Engineer: The target is a lipid/polyisoprenoid-binding YceI-like domain-containing protein from an unclassified Campylobacter. The sequences come first.
Target: MRAKFQFLVFSLSLALLSLSSLEAKEYSVDKSSKIAFIASKFLVASVEGQFLEFSGNLSLDENNLITALNGEIIISSVDSKDKDRDKHLLEADFLDEPNFPKGNFIMQSYTPKEGLKGEVKGELSLHGVSKIATFQSELDPSQDKVKLILTSEINIKDFNIQGSFMNGDKIKLDLQTFWNEK
Starting binder, a minibinder of 63 residues: SKLEILKTAYLALMSKLISEYKNTKDPEEKEKIFKKMERLEKGYKLAVAKVSGFKTYSEYKKQ

Structure prediction before any mutation:
Amino acid sequence: MRAKFQFLVFSLSLALLSLSSLEAKEYSVDKSSKIAFIASKFLVASVEGQFLEFSGNLSLDENNLITALNGEIIISSVDSKDKDRDKHLLEADFLDEPNFPKGNFIMQSYTPKEGLKGEVKGELSLHGVSKIATFQSELDPSQDKVKLILTSEINIKDFNIQGSFMNGDKIKLDLQTFWNEK
Amino acid sequence: SKLEILKTAYLALMSKLISEYKNTKDPEEKEKIFKKMERLEKGYKLAVAKVSGFKTYSEYKKQ
């Protein structure tokens, strides 16, 4: 009787450990990620930039559905491949980095679509203003690092960013992100 | 006003560069035109700041 009880307790404990292995997986953003934006300039040209310093957390359930996503960027890390343009992007008529040194995103909801595509809605905080932003998402969990592509479009006027009258107010966001399991 | 004259001149010159950009297919030549546009914008912003009594355009925009 004692040996049968000890075997049952061991078997139940092993089954509980197996169930715990089905819990959500937690990830941190890999430094190889590209946090890119595309702006129109002078009505006809495009300028691409990125933020080189960032952090973030991603949670996936057992079906690879996004259950949590957050990120932060360091505004002074902007790189548009032109030092004068980068300095200008940090100035008061654009990002105003001395007053607003960080950008932040916190997901509020995830809506799955076909495959591992979906829609991520959350609060984007930029230039001291918080607004709901919607990203189209595509997850690829098949490699050593999980890849998450996020695309959206924002209007700088929604964030009280003045900009320039010759430049478009709409900014495309193209986030090519890679994630390491914690 | 000085600001209106500067803006009118800027728009006229920039419109010419925009037309050149649109009519150019070679990526290297497009890049040269784009750099001309950036230099023109920088010169305009500096001129606006100076006629308004500021050292930089950023200081001008903070008003």
How does this starting design sit on the target?

Analyst: It is a bundle of three helices, and the modelled interface draws on all of them. On helix 1, binder K7, Y10 and L11 lie against target F165, M14 reaches F42 and M166, and I18, Y21 and K22 cover the strand around V44. On helix 2, F34 and M37 sit on F42, while E38 forms salt bridges with K41 and R85, and K35 pairs with D82. Helix 3 adds lighter contacts near E91, A92, D93 and Q162. So the target offers a greasy patch, F42, F165 and M166, ringed by charged residues.

Engineer: And how far can the outcomes be trusted?

Analyst: Structures and outcomes alike are computed: each label comes from a structure prediction model's interface score, not from an assay. Whether any of these designs really binds is unknown.

Engineer: The first mutant carries Y10I and L11V, both on helix 1. An aromatic becomes a branched aliphatic, and a leucine gets shorter. What happens?

Analyst: The pair is predicted to be neutral, so the working design stays as it is. Y10 and L11 both rest on target F165 and M166; I10 only grazes the two, and V11 just brushes F165. On helix 2, E41 and Y44 pick up contact with M166, and Y57 gains D93. Those gains may offset the thinner contact from helix 1.

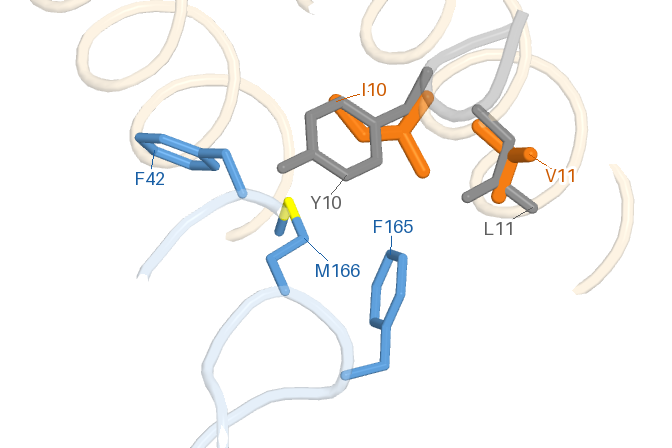
Close-up of Y10I and L11V beside target F165 and M166, with old side chains gray, new ones orange and target residues blue. Dashes in these pictures mark polar contacts in a single prediction; only those that persist from model to model count as bonds in the text.

Engineer: On helix 2, take F34L with K42H. One trims an aromatic; the other swaps a lysine for a histidine.

Analyst: This mutant is predicted to be beneficial, and both substitutions carry forward into the working design. F34 spreads over target K41, F42, A45 and V47, while L34 keeps only F42. K42 gives up a salt bridge with D84, and H42 lies loosely near H88. Elsewhere E31 gains a salt bridge with R85, though E41 loses one with K41 and K45 loses a hydrogen bond to H88. With more contacts lost than gained, the list doesn't really explain the result, nor does it say which substitution matters.

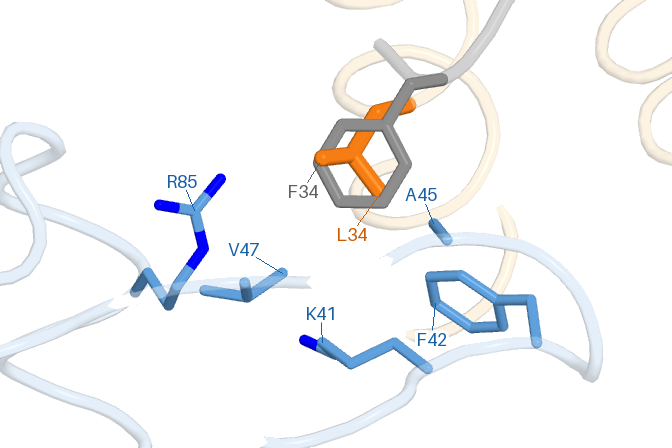
Close-up of F34L with target K41, F42, A45, V47 and R85.

Engineer: Now M14L on helix 1 and E41L on helix 2, two leucines facing the middle of the interface.

Analyst: Strongly deleterious, by prediction, and the working design is unchanged. M14 touches target F42 and M166; E41 lies along F42 and hydrogen-bonds to S164. With both replaced, the model no longer settles on a dependable placement, so there are no new contacts to compare. Leucine cannot make E41's hydrogen bond, which is a plausible part of the loss, but the two changes are not separated.

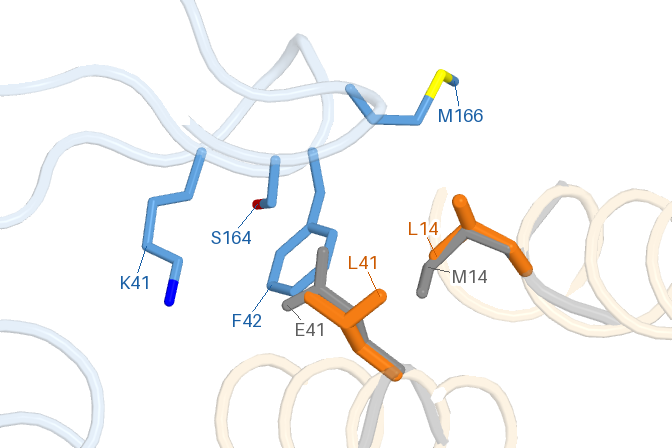
Close-up of M14L and E41L with target K41, F42, S164 and M166.

Engineer: Y21R on helix 1 with K45Q on helix 2: an aromatic becomes a positive charge, and a positive charge becomes neutral.

Analyst: Together they are predicted to be damaging, so neither is kept. Y21 covers target V44 and A45, whereas R21 holds only A45, and neighbours I18 and K22 lose V44 too. K45 has a salt bridge with D93 in the working design; Q45 merely skims S164. A likely reason is that a charged arginine suits the small, greasy V44 and A45 less well than tyrosine does.

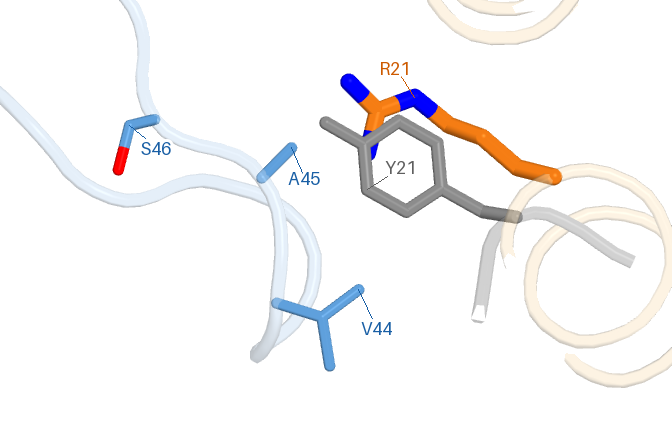
Close-up of Y21R with target V44, A45 and S46.

Engineer: What about E38Y on helix 2 and K61I on helix 3? Each replaces a charge with something more hydrophobic.

Analyst: The mutant is predicted to be deleterious, and the working design holds. E38 bridges to both K41 and R85 on the target and touches F42, despite sitting near the like-charged D82. Y38 still lies against K41, F42 and R85, but without the salt bridges. I61, by contrast, gains A92 and D93 where K61 only skims Q162, and E41 picks up a salt bridge with K41. The lost charge at 38 may outweigh those gains.

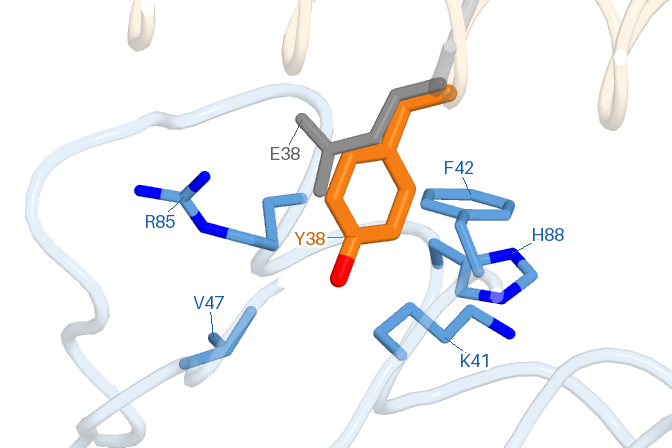
Close-up of E38Y with target K41, F42, V47, R85 and H88.

Engineer: I18M on helix 1 and K45E on helix 2. The first lengthens a hydrophobic side chain; the second reverses a charge.

Analyst: This one is tolerated in the predictions: no real change, so nothing is carried forward. I18 contacts target V44, and M18 extends across F42, L43 and V44. K45 loses its salt bridge with D93, since E45 has the same charge as that residue, and ends up just grazing S164. K61 gains a hydrogen bond to the backbone of G163. The wider hydrophobic reach at 18 may compensate for the lost ion pair at 45.

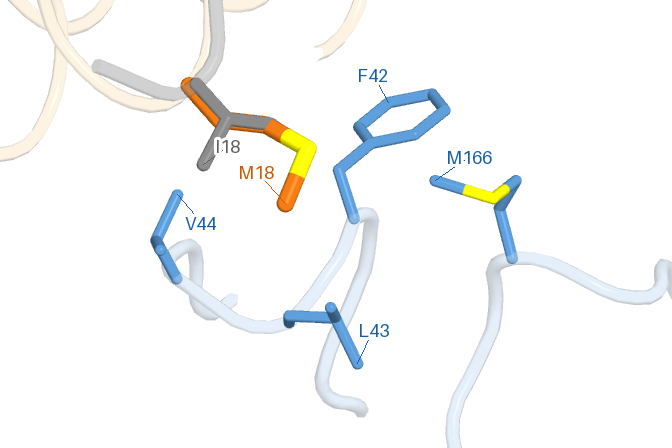
Close-up of I18M with target F42, L43, V44 and M166.

Engineer: E31W with L34F, both on helix 2. That restores the original phenylalanine at 34 and puts a large aromatic at 31.

Analyst: It is predicted to be strongly damaging, and the working design keeps E31 and L34. F34 regains target K41 and A45 alongside F42, and E41 recovers a salt bridge with K41. But E31 gives up its salt bridge with R85, and W31 finds no lasting contact in its place. Losing that charge pair is the likelier cause, though the two changes arrive together.

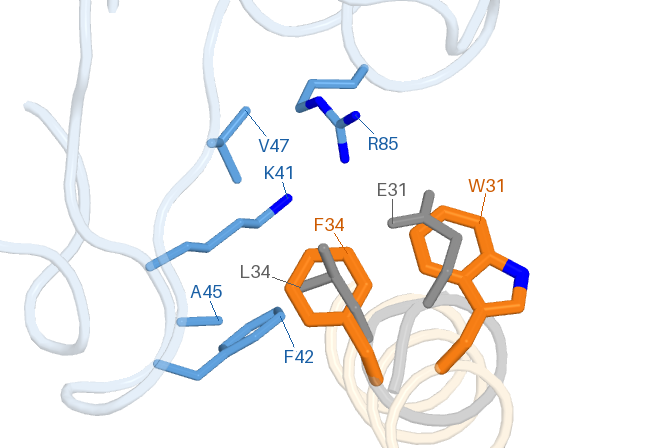
Close-up of L34F and E31W with target K41, F42, A45, V47 and R85.

Engineer: Next come two acids: M14D on helix 1 and M37E on helix 2.

Analyst: The prediction is heavily deleterious, and both methionines stay. M14 touches target F42 and M166, and M37 also lies on F42. Once both are acidic, the model offers no trustworthy pose to read. Negative charges are a poor match for a phenylalanine and a methionine, which probably explains much of it.

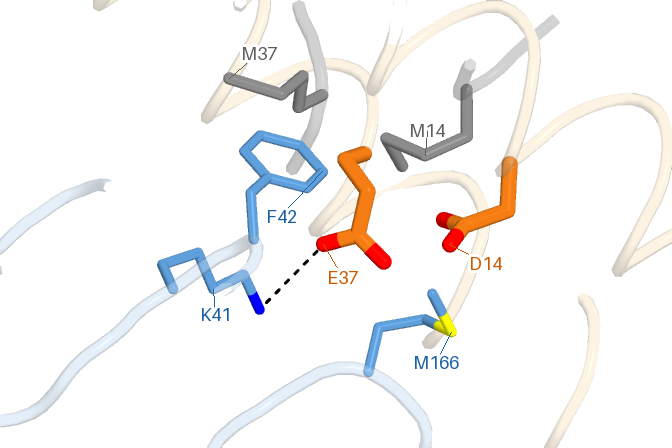
Close-up of M37E and M14D with target K41, F42 and M166.

Engineer: Then M37L on helix 2 with K61V on helix 3. One hydrophobic replaces another, and a lysine becomes a small aliphatic.

Analyst: That mutant is predicted to be advantageous, so L37 and V61 join the working design. L37 keeps M37's contact with target F42. The larger change is at 61, where K61 only brushes Q162 and V61 settles against A92, D93 and Q162. L11 also gains M166, I18 gains F42 and Y57 gains D93, while Y10 lets go of M166. The added contact at 61 may help, but the pairing leaves the credit shared.

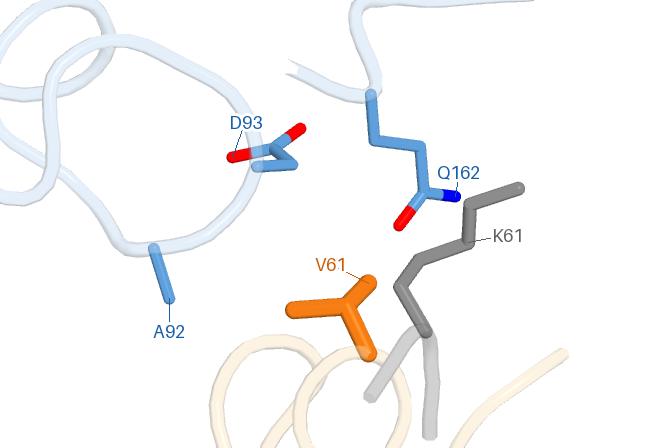
Close-up of K61V with target A92, D93 and Q162, the old binder laid onto the new pose.

Engineer: K45L on helix 2 and S58A on helix 3 both remove polar groups.

Analyst: The pair is predicted to be deleterious, and K45 and S58 remain. K45 has its salt bridge with target D93, while L45 makes no stable contact. S58 lightly touches E91 and A92, and A58 loses even that. Leucine has nothing to offer the charged D93, which may be the reason here.

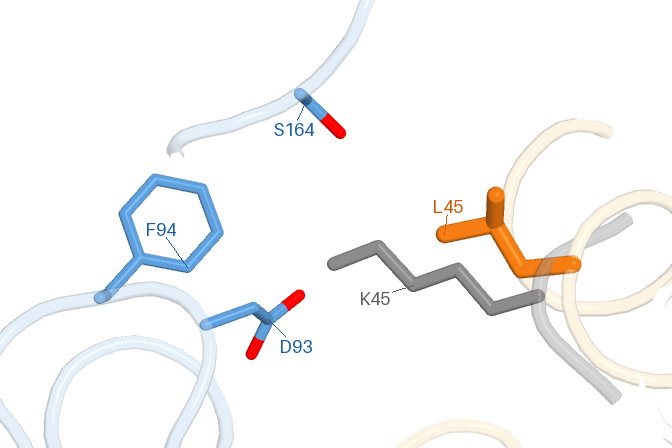
Close-up of K45L with target D93, F94 and S164.

Engineer: What do H42T on helix 2 and V61H on helix 3 do? Both sites already differ from the starting design.

Analyst: They are predicted to be highly damaging, so H42 and V61 stay. T42 still rests on target H88, as H42 does. V61 contacts A92, D93 and Q162; H61 keeps only Q162, adding a hydrogen bond to it. The lost contact with A92 and D93 fits the direction of the result, but hardly its size.

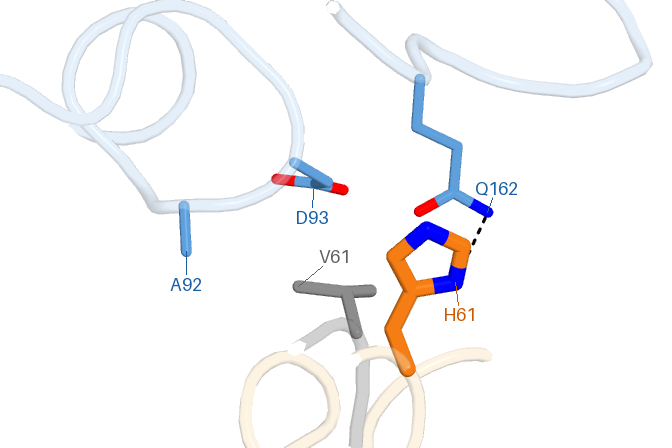
Close-up of V61H with target A92, D93 and Q162.

Engineer: E38Q on helix 2 with V61A on helix 3. Glutamine is nearly the shape of glutamate but uncharged, and alanine is smaller than valine.

Analyst: Strongly deleterious in the predictions, with no change to the working design. E38's salt bridges with target K41 and R85 need a negative charge, which Q38 lacks. V61 covers A92, D93 and Q162, and alanine has less surface to offer them. The mutant's pose is too uncertain to show what replaces those contacts, and either change could contribute.

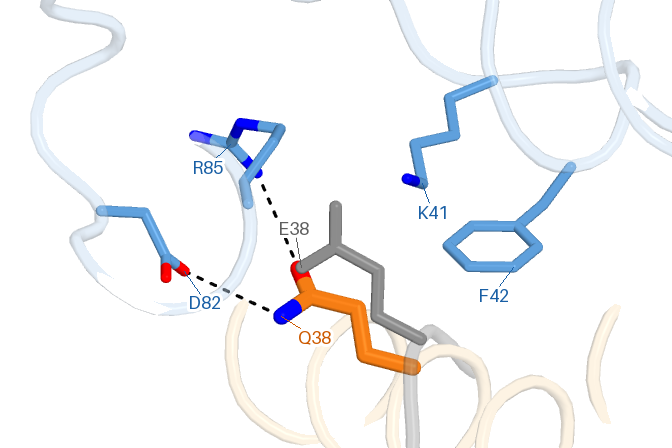
Close-up of E38Q with target K41, F42, D82 and R85.

Engineer: And L37Q beside E38D, neighbours on helix 2? The second keeps the charge on a shorter side chain.

Analyst: The mutant is predicted to be severely damaging, so L37 and E38 stay. L37 lies on target F42, where a polar glutamine is a weaker partner. E38 bridges K41 and R85. No reliable pose emerges, so whether D38 keeps those bridges here can't be told. The swap at 37 is the simpler suspect, without being proven.

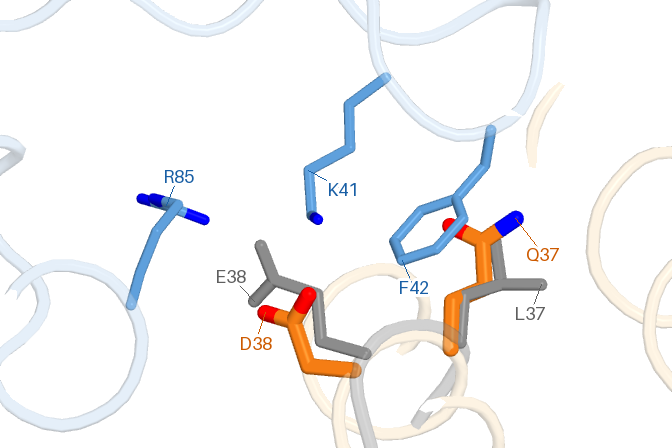
Close-up of E38D and L37Q with target K41, F42 and R85.

Engineer: K45S with L46K, also neighbours on helix 2. In effect, the positive charge shifts along by one residue.

Analyst: The prediction is beneficial, and both S45 and K46 enter the working design. K45 gives up its salt bridge with target D93, and S45 only skims D93 and S164. L46 has no lasting contact, whereas K46 forms a salt bridge with E91. E41 also gains S164 and a hydrogen bond to the backbone of M166, and I18 gains M166. L11, Y57 and V61 each drop one contact. The new charge pair with E91 is a reasonable explanation, though S45 comes along with it.

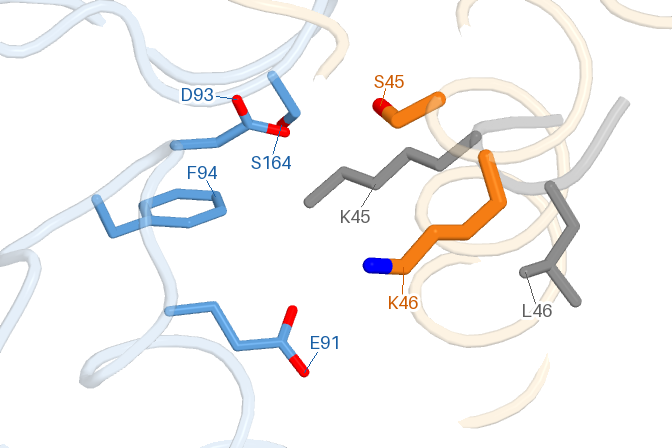
Close-up of K45S and L46K with target E91, D93, F94 and S164.

Engineer: L11Q on helix 1 and Y44R on helix 2 both make the surface more polar.

Analyst: Together they are predicted to be deleterious, and the working design is kept. L11 rests on target F165, but Q11 just grazes it. R44 still covers F165 as Y44 does. K7 and Y10 lose F165 as well, and I18 loses V44, against one gain, a hydrogen bond from Y57's backbone to D93. Polar side chains probably serve the aromatic F165 less well.

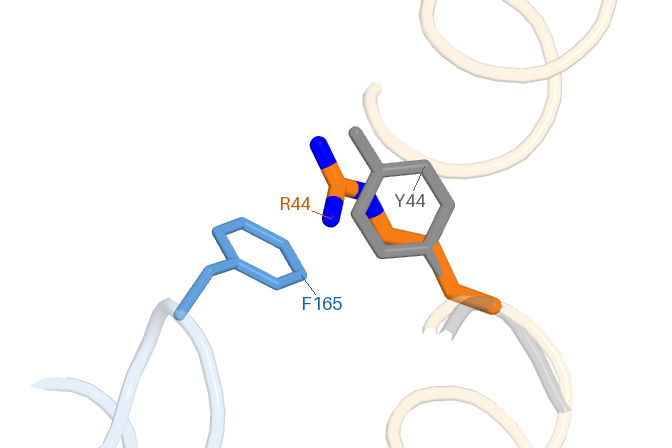
Close-up of Y44R with target F165.

Engineer: Y21R returns on helix 1, this time with E38D on helix 2. Does the different partner matter?

Analyst: It is again predicted to be damaging, so Y21 and E38 remain. R21 only grazes target A45, where Y21 covers V44 and A45, and I18 and K22 lose V44 as well. D38 keeps E38's contacts, including both salt bridges, and E41 adds one with K41. The visible losses therefore lie around position 21, which suggests, without proving, that the arginine does the harm.

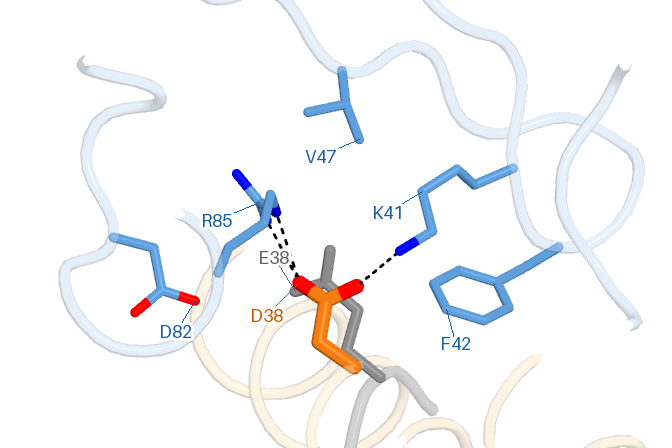
Close-up of E38D with target K41, F42, V47, D82 and R85.

Engineer: E38W and H42T, both on helix 2: a large aromatic for an acid, and a small polar residue for histidine.

Analyst: This mutant is predicted to be strongly deleterious, and neither change is kept. W38 touches more of the target than E38 does, reaching K41, F42, V47, R85 and L89 and hydrogen-bonding to H88, but both salt bridges disappear. T42 keeps its hydrogen bond to H88 and loses the one to E91. A plausible reading is that tryptophan's extra surface can't replace the negative charge between K41 and R85.

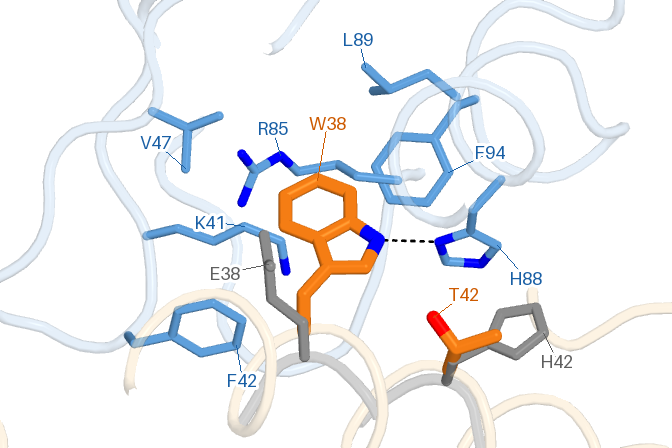
Close-up of E38W and H42T with target K41, F42, V47, R85, H88, L89 and F94.

Engineer: E41D on helix 2 with V61G on helix 3. Each side chain shrinks.

Analyst: The pair is predicted to be damaging, so the working design keeps E41 and V61. D41 holds on to target F42 and M166 and to both hydrogen bonds, to S164 and to the backbone of M166, losing only its packing against S164. G61 barely reaches Q162, which V61 covers. L11 also loses F165 and I18 loses M166. Glycine has no side chain to fill the space, a likely contributor.

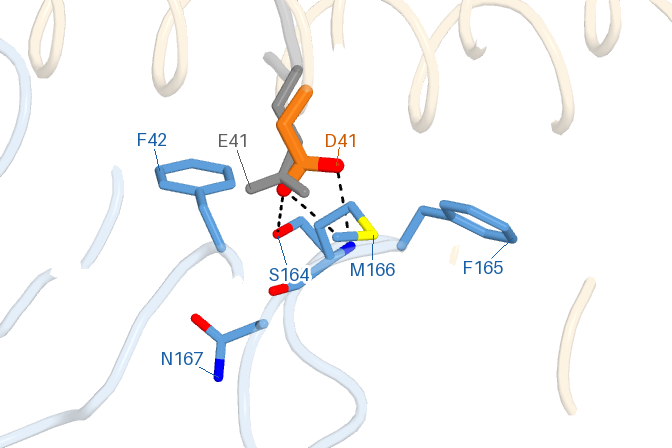
Close-up of E41D with target F42, S164, F165, M166 and N167.

Engineer: Where does that leave the working design?

Analyst: The overall best is the version that includes K45S and L46K. Relative to the start it carries F34L, M37L, K42H, K45S, L46K and K61V, and it is predicted to be far better, with a confident modelled interface.
Final design: SKLEILKTAYLALMSKLISEYKNTKDPEEKEKILKKLERLEHGYSKAVAKVSGFKTYSEYVKQ

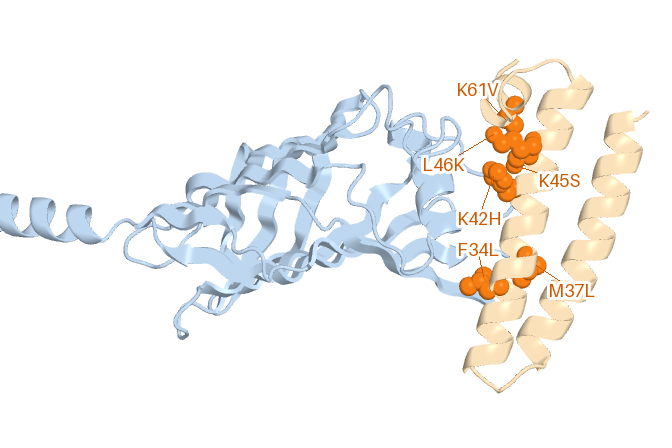
The whole final complex, with the target pale blue, the binder pale orange, and the side chains that differ from the start as orange spheres.

Engineer: So what does this target want from a binder?

Analyst: The predictions favor a hydrophobic centre with well-placed charges around it. For target F42 and M166, they favor methionine at 14 and leucine at 37; mutants with acids at both positions, or with glutamine at 37, fare badly. Leucine at 14 also fails, but only alongside E41L. Leucine at 34 does better than phenylalanine in both comparisons, each time with a partner change.

Engineer: And the charged positions?

Analyst: Position 38 is the most consistent: glutamate faces K41 and R85, and every mutant with tyrosine, glutamine, aspartate or tryptophan there loses, though always with a second substitution. Glutamate also looks worth keeping at 31, facing R85, and at 41, by S164 and M166. Lysine at 46 can pair with E91. The salt bridge from 45 to D93 seems dispensable, since K45E is neutral as part of a pair and K45S belongs to a beneficial one.

Engineer: What about the edges?

Analyst: Keep tyrosine at 21 against V44 and A45, as arginine loses there twice. Near F165, positions 10 and 11 accept smaller hydrophobics, while the mutant with polar residues at 11 and 44 loses. At 61, valine is favored over the histidine, alanine and glycine tried after it, and histidine at 42 over threonine, all in paired tests. In short, avoid polar or acidic side chains on the greasy patch, and don't trade the glutamate at 38 for extra surface.